# Reading a Winged-Helix Surface: One Minibinder, Residue by Residue

## The target and its site

The target is a winged helix-turn-helix domain-containing protein from the bacterium Nitrogeniibacter aestuarii, and the sequence used may be only one domain of it. Proteins with this fold commonly bind DNA. The binder is a minibinder of 83 residues, built from three helices joined by loops.

Target sequence: MTQTLKLSVRVFVDDTIALGPGKLSLLESIADNGSISAAARAMGMSYARAWRLVDDMNRCFKTPLVITASGGKHGGGARVTDEGRQMLSVYREMQARVREAAADGYARIQPLLREHTED

Starting binder sequence: DINYSKEELEAIKQEVLSELKEGAEVLAERGYTAKEAKAPMLHFVRSMAGDLKMPDKQFKQLLKFVSENEKDLMALFEYYAAQ

The site on the target was a mixed surface. One part was helical, with the aromatic residues Y47 and W51, the acids D55 and D56, and the arginines R41, R52 and R59. Nearby lay the small polar residues S35, S37 and S46. The other part was a loop and strand edge running through K73, H74, G75, G76 and G77, with T68 close by.

The starting binder met the helical part mainly with its first helix and the loop after it. Its second helix reached both parts, and the start of its third helix sat near K73 and H74. Every structure and every change in binding described here was computed, and none was measured in a laboratory.

Each trial made one or two replacements in the current lead, which at first was the starting binder.

## The first loop and the second helix

The first trial changed Y to M at position 32, in the loop after the binder's first helix. Y32 packed against the target's W51 and hydrogen-bonded to its D55. The replacement was predicted to bind much more weakly, so the starting binder remained the current lead. The model did not place M32 reliably enough for its contacts to be described. Methionine has neither the aromatic ring nor the hydroxyl of tyrosine, which may explain the loss.

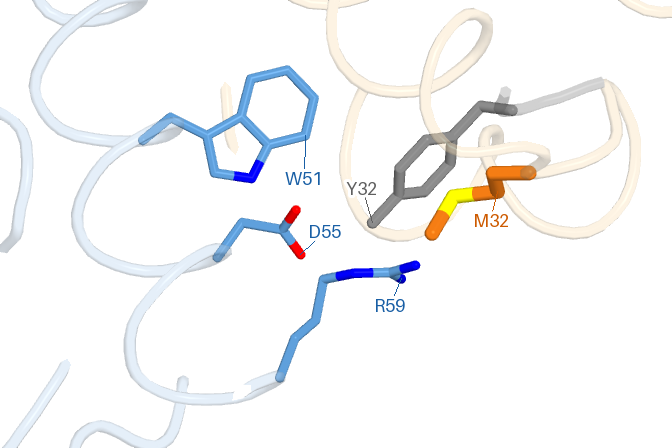
Y to M at position 32, with the old side chain in gray, the new one in orange and the target's W51, D55 and R59 in blue. Only one of the repeated predictions is pictured each time, with dashes for its possible hydrogen bonds; a bond that most other predictions lack is treated as absent in the text.

The second trial changed R to K at position 46, on the second helix. The side chain of R46 hydrogen-bonded to the backbone of the target's H74 and packed against H74 and G75. The lysine version underperformed the current lead in silico and was set aside. K46 kept the packing but lost the hydrogen bond. Since both residues are positively charged, charge alone was probably not what the position required.

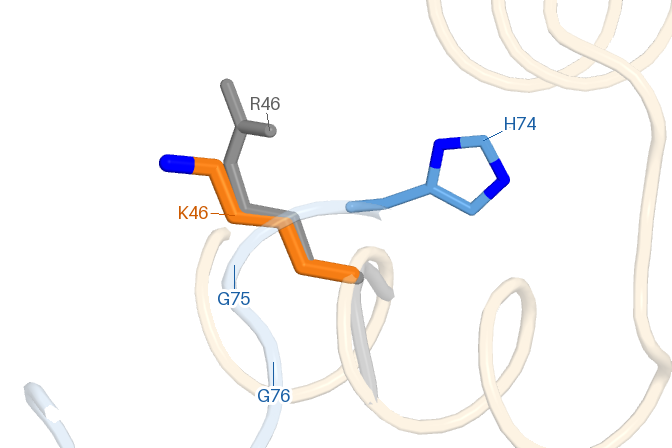
R to K at position 46, near the target's H74, G75 and G76.

The third trial changed S to A at position 47, the next residue along. S47 hydrogen-bonded to the target's S37 and to the backbone of G76, and it also packed on G76. The replacement was expected to hurt binding, and the lead did not change. A47 still packed on G76, but both hydrogen bonds were gone. Alanine has no hydroxyl group, so their loss is the likely cause.

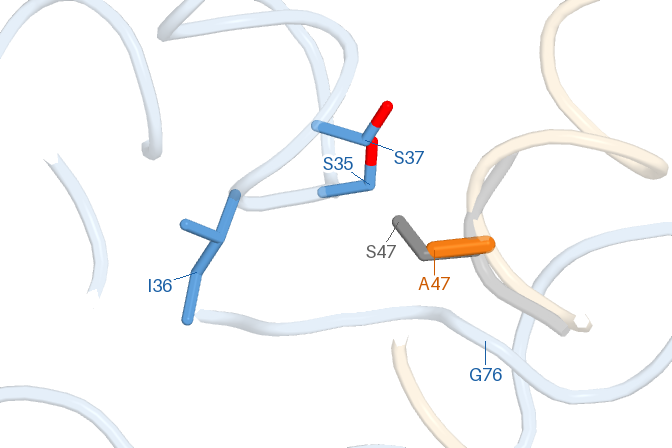
S to A at position 47, near the target's S35, I36, S37 and G76.

The fourth trial made two replacements: F to Y at position 44 on the second helix, and F to N at position 59 on the third. F44 packed on the target's S37 and Y47, while F59 packed on H74. Together the changes had a strongly negative predicted effect, and the pair was dropped. Neither new side chain was positioned with enough certainty to read its contacts. Both replacements put a polar group where a hydrophobic ring had been, which may have cost packing, but the trial cannot divide the loss between them.

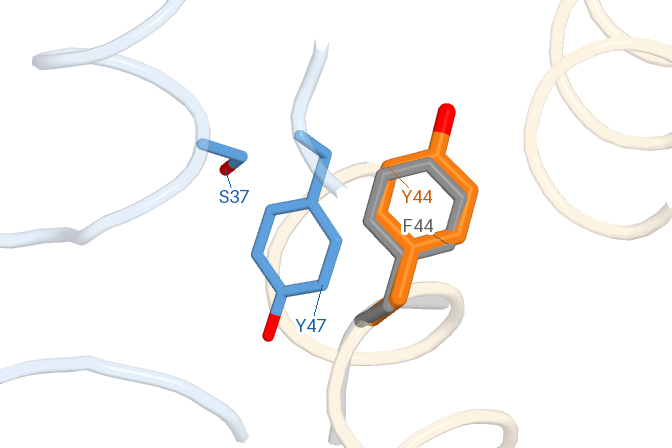
F to Y at position 44, near the target's S37 and Y47.

The fifth trial changed D to N at position 51, near the end of the second helix. D51 was one of the busiest residues in the interface. It formed a salt bridge with the target's R41, hydrogen-bonded to S35, S37 and the backbone of A38, and packed on A38. With asparagine there, the modelled interaction became much weaker, and the lead stood. N51 kept only the packing on A38. Elsewhere, P40 lost its packing on W51 and S47 its hydrogen bond to S37. Asparagine is similar in size to aspartate but uncharged, so the missing negative charge is a plausible reason.

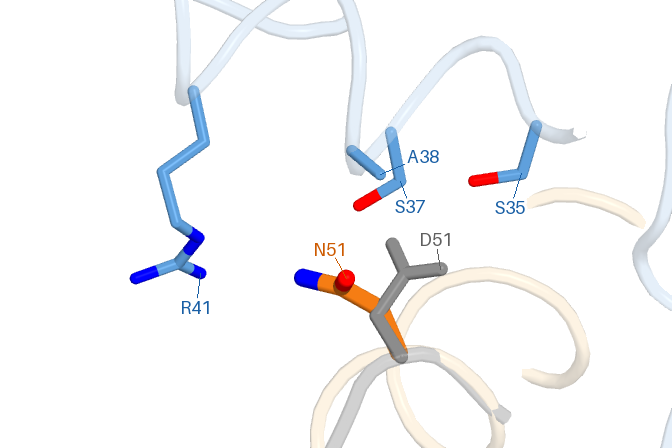
D to N at position 51, near the target's S35, S37, A38 and R41.

## The first helix and the loop after it

The sixth trial changed R to Y at position 30, near the end of the first helix. R30 formed salt bridges with the target's D55 and D56 and packed on R52 and R59, although these two arginines carry the same charge as R30. Its backbone also hydrogen-bonded to R59. The tyrosine version was predicted to bind far more weakly and was not kept. Y30 packed only on R52, and on the same helix E19 and E22 lost contacts with S46, Y47 and A48. The likely reason is that tyrosine brings no positive charge to the two acids.

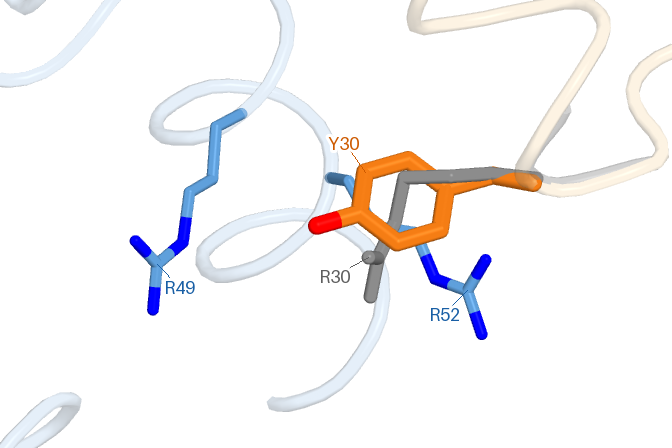
R to Y at position 30, with the old binder laid onto the new pose near the target's R49 and R52.

The seventh trial returned to the loop and changed Y to H at position 32. The original tyrosine still packed on the target's W51 and hydrogen-bonded to D55. Histidine fell far behind the current lead in silico, and tyrosine stayed. H32 had no dependable placement in the model, so its contacts are unknown. Histidine is both aromatic and polar, but its ring is smaller and it lacks tyrosine's hydroxyl; either difference might matter.

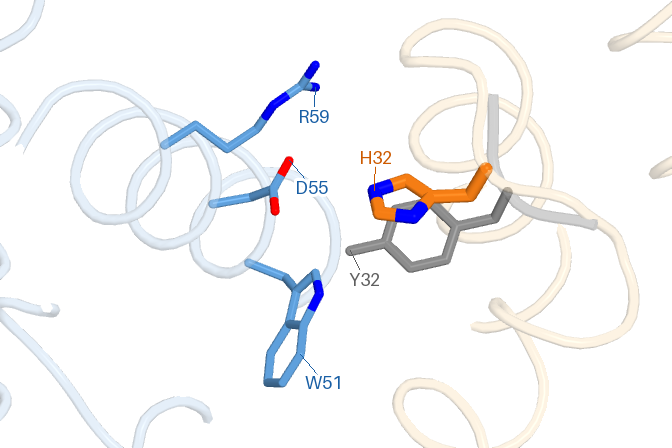
Y to H at position 32, near the target's W51, D55 and R59.

## The second helix and its neighbors

The eighth trial paired P to H at position 40 with H to F at position 43, both on the second helix. P40 packed on the target's W51. H43 packed on T68 and G76, and its side chain hydrogen-bonded to the backbone of G76 and G77. The pair was predicted to bind more tightly and became the current lead. H40 still packed on W51 and F43 on T68 and G76, though the hydrogen bonds from position 43 were lost. R30 gained packing on W51, while R46 lost its packing on G75. The more hydrophobic ring at position 43 may have helped, but the contacts do not settle the matter, and the two replacements were never tested apart.

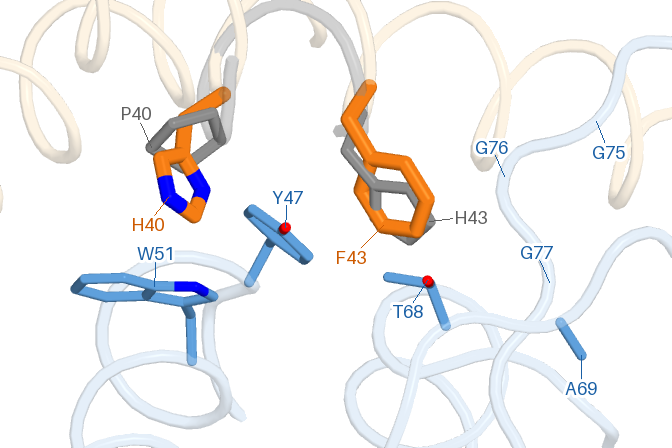
P to H at position 40 and H to F at position 43, near the target's Y47, W51, T68, A69, G75, G76 and G77.

The ninth trial, built on that new lead, combined E to W at position 19 on the first helix with M to I at position 48 on the second. E19 packed on the target's S46 and Y47, and its side chain hydrogen-bonded to the backbone of Y47 and A48. M48 made only slight contact with S37 and R41. The double replacement was expected to hurt, and the lead was retained. W19 kept the packing but not the hydrogen bonds, I48 came near S37 alone, and R30 lost its packing on D55. Tryptophan lacks glutamate's acidic group, which may account for part of the loss, though the trial does not separate the two positions.

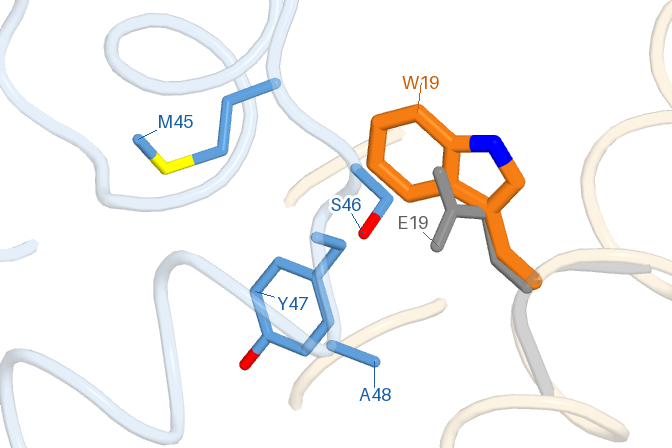
E to W at position 19, near the target's M45, S46, Y47 and A48.

The tenth trial changed R to S at position 30 and F to Q at position 59. In the current lead, R30 kept its salt bridges to the target's D55 and D56 and its backbone hydrogen bond to R59, and it packed on W51, D55 and R59. F59 packed on H74. The predicted effect was strongly negative, and neither change was carried forward. The model gave no trustworthy position for either new side chain. Serine is small and uncharged, so it could not replace arginine's pairing with the acids, but the share due to position 59 remains unknown.

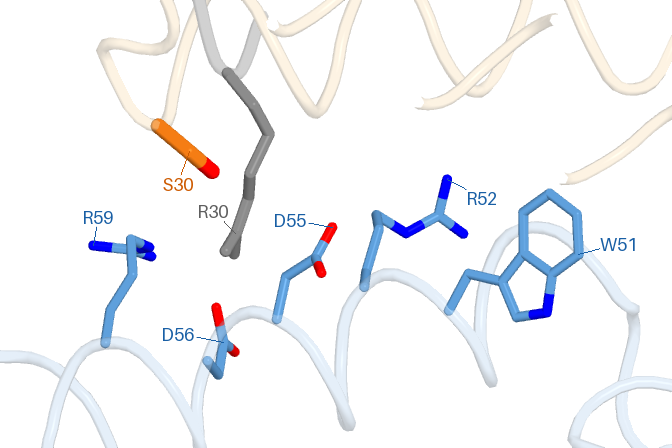
R to S at position 30, near the target's W51, R52, D55, D56 and R59.

The eleventh trial joined R to L at position 46 with M to T at position 48. R46 still packed on the target's H74 and hydrogen-bonded to its backbone, while M48 grazed S37 and R41. This version underperformed in silico, and the lead was unchanged. L46 only skimmed H74, G75 and G76, and T48 touched the same residues as M48, just as lightly. Leucine's side chain cannot form hydrogen bonds, which offers a likely reason, although the changes were made together.

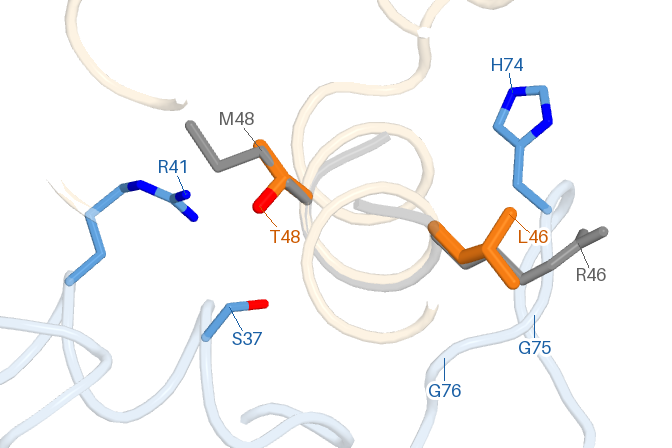
R to L at position 46 and M to T at position 48, near the target's S37, R41, H74, G75 and G76.

## The loop before the third helix

The twelfth trial changed P to T at position 55, in the loop leading into the third helix. P55 made only marginal contact with the target's K73. The predicted binding was essentially unchanged, and the lead kept its proline. T55 lay lightly against K73 and H74. With so little contact before or after, the position probably sits at the margin of the interface.

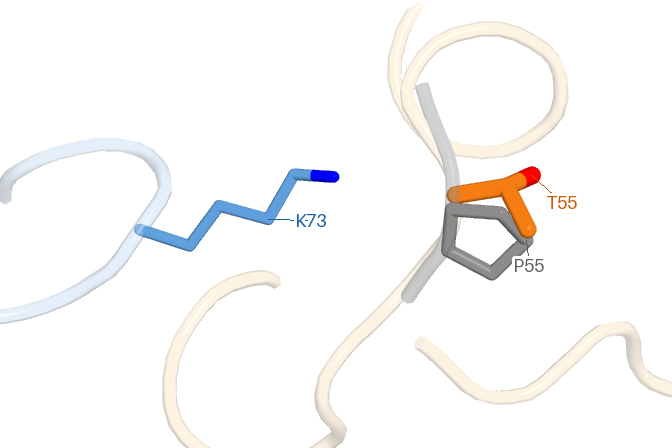
P to T at position 55, near the target's K73.

The thirteenth trial changed R to E at position 46 and M to R at position 54. R46 made its usual contacts with the target's H74, and the backbone of M54 formed a hydrogen bond to the same residue. The modelled interaction became much weaker, and both original residues stayed. Neither new side chain could be located with confidence. Glutamate reverses the charge at position 46, which may have contributed, but the effect of position 54 cannot be separated.

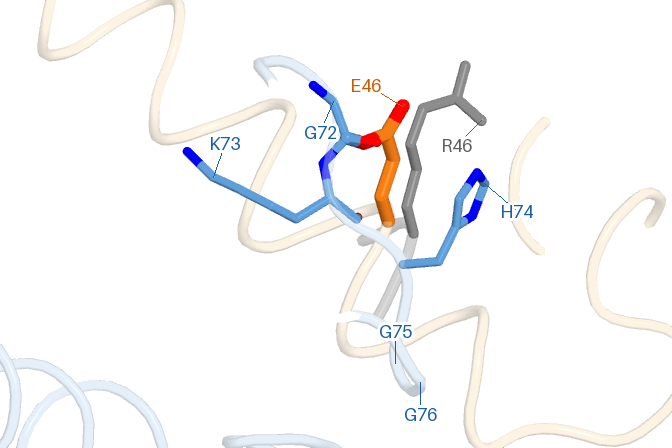
R to E at position 46, near the target's G72, K73, H74, G75 and G76.

## Facing the target's helices

The fourteenth trial changed R to E at position 30, with no other replacement. The arginine still paired with the target's D55 and D56 beside R52 and R59. Glutamate was predicted to weaken binding greatly and was rejected. E30 did form salt bridges with R52 and R59, but it also stood close to D55 and D56, which share its negative charge, and E19 lost its packing on Y47. Repulsion from the two acids probably outweighed the new pairs.

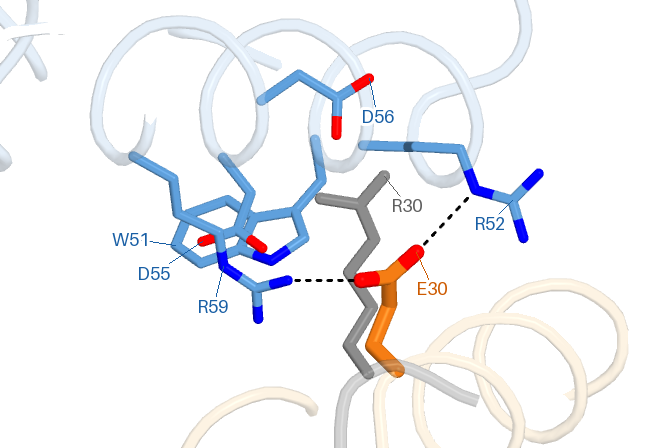
R to E at position 30, near the target's W51, R52, D55, D56 and R59.

The fifteenth trial changed F to L at position 44, this time alone. F44 packed on the target's S37 and Y47. Leucine was expected to reduce binding, and phenylalanine was kept. L44 held on to Y47 but lost S37. Leucine is smaller and not aromatic, so it probably covered less of this surface.

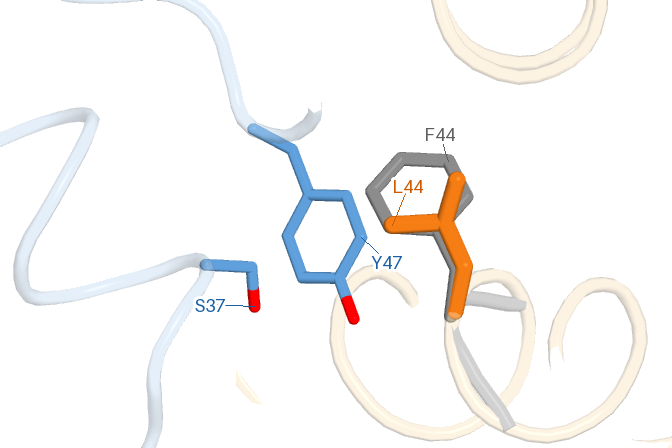
F to L at position 44, near the target's S37 and Y47.

The sixteenth trial changed G to F at position 23, on the first helix. G23, which has no side chain beyond a hydrogen, made only faint contact with the target's A48. The phenylalanine version outperformed the current lead in silico and replaced it. F23 packed on Y47, A48 and W51. In exchange, E19 lost its packing on Y47, and R30 lost both its packing on R59 and its backbone hydrogen bond there. The added hydrophobic, aromatic surface is the likely source of the gain.

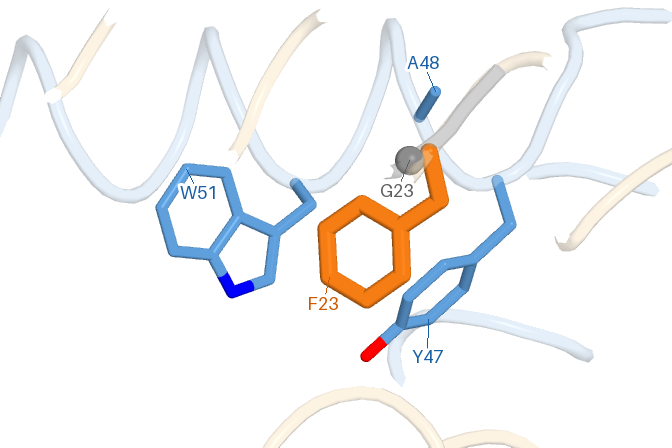
G to F at position 23, near the target's Y47, A48 and W51.

That was the last trial, and its design was the best overall. It differed from the starting binder by G to F at position 23, P to H at position 40 and H to F at position 43, and it was predicted to bind far more tightly than the start.

Final binder sequence: DINYSKEELEAIKQEVLSELKEFAEVLAERGYTAKEAKAHMLFFVRSMAGDLKMPDKQFKQLLKFVSENEKDLMALFEYYAAQ

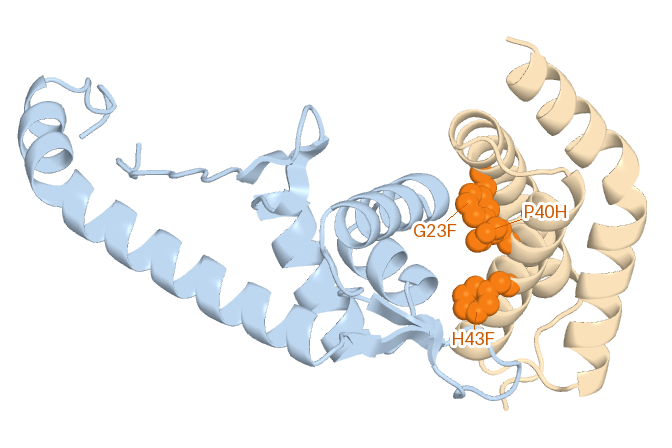
The whole final complex, with the target in pale blue, the binder in pale orange, and the side chains that differ from the start as orange spheres.

## What this target wants from a binder

The predictions favor a positive charge at binder position 30, facing the target's D55 and D56. Tyrosine and glutamate each did much worse there alone, as did serine alongside a second change. Position 32, against W51, favored tyrosine over both methionine and histidine.

On the second helix, arginine at 46 was preferred to lysine, and leucine and glutamate also fared worse, though each came with a partner. Position 47 favored a hydroxyl that can reach S37 and G76, and position 51 favored aspartate over its uncharged counterpart. Position 44 favored phenylalanine over leucine; the case against tyrosine is less certain because position 59 changed too.

Large aromatic side chains suited the surface around Y47, A48 and W51, as position 23 showed. Histidine at 40 and phenylalanine at 43 were favored only as a pair. Glutamate at 19 and phenylalanine at 59 look worth keeping, but they were tested only alongside other changes. Position 55 appeared tolerant of the one change tried.

What the predictions advise against is removing or reversing the charge opposite D55 and D56, giving up the polar contacts with S37 and the backbone of H74, and trimming the aromatic residues that cover Y47 and W51.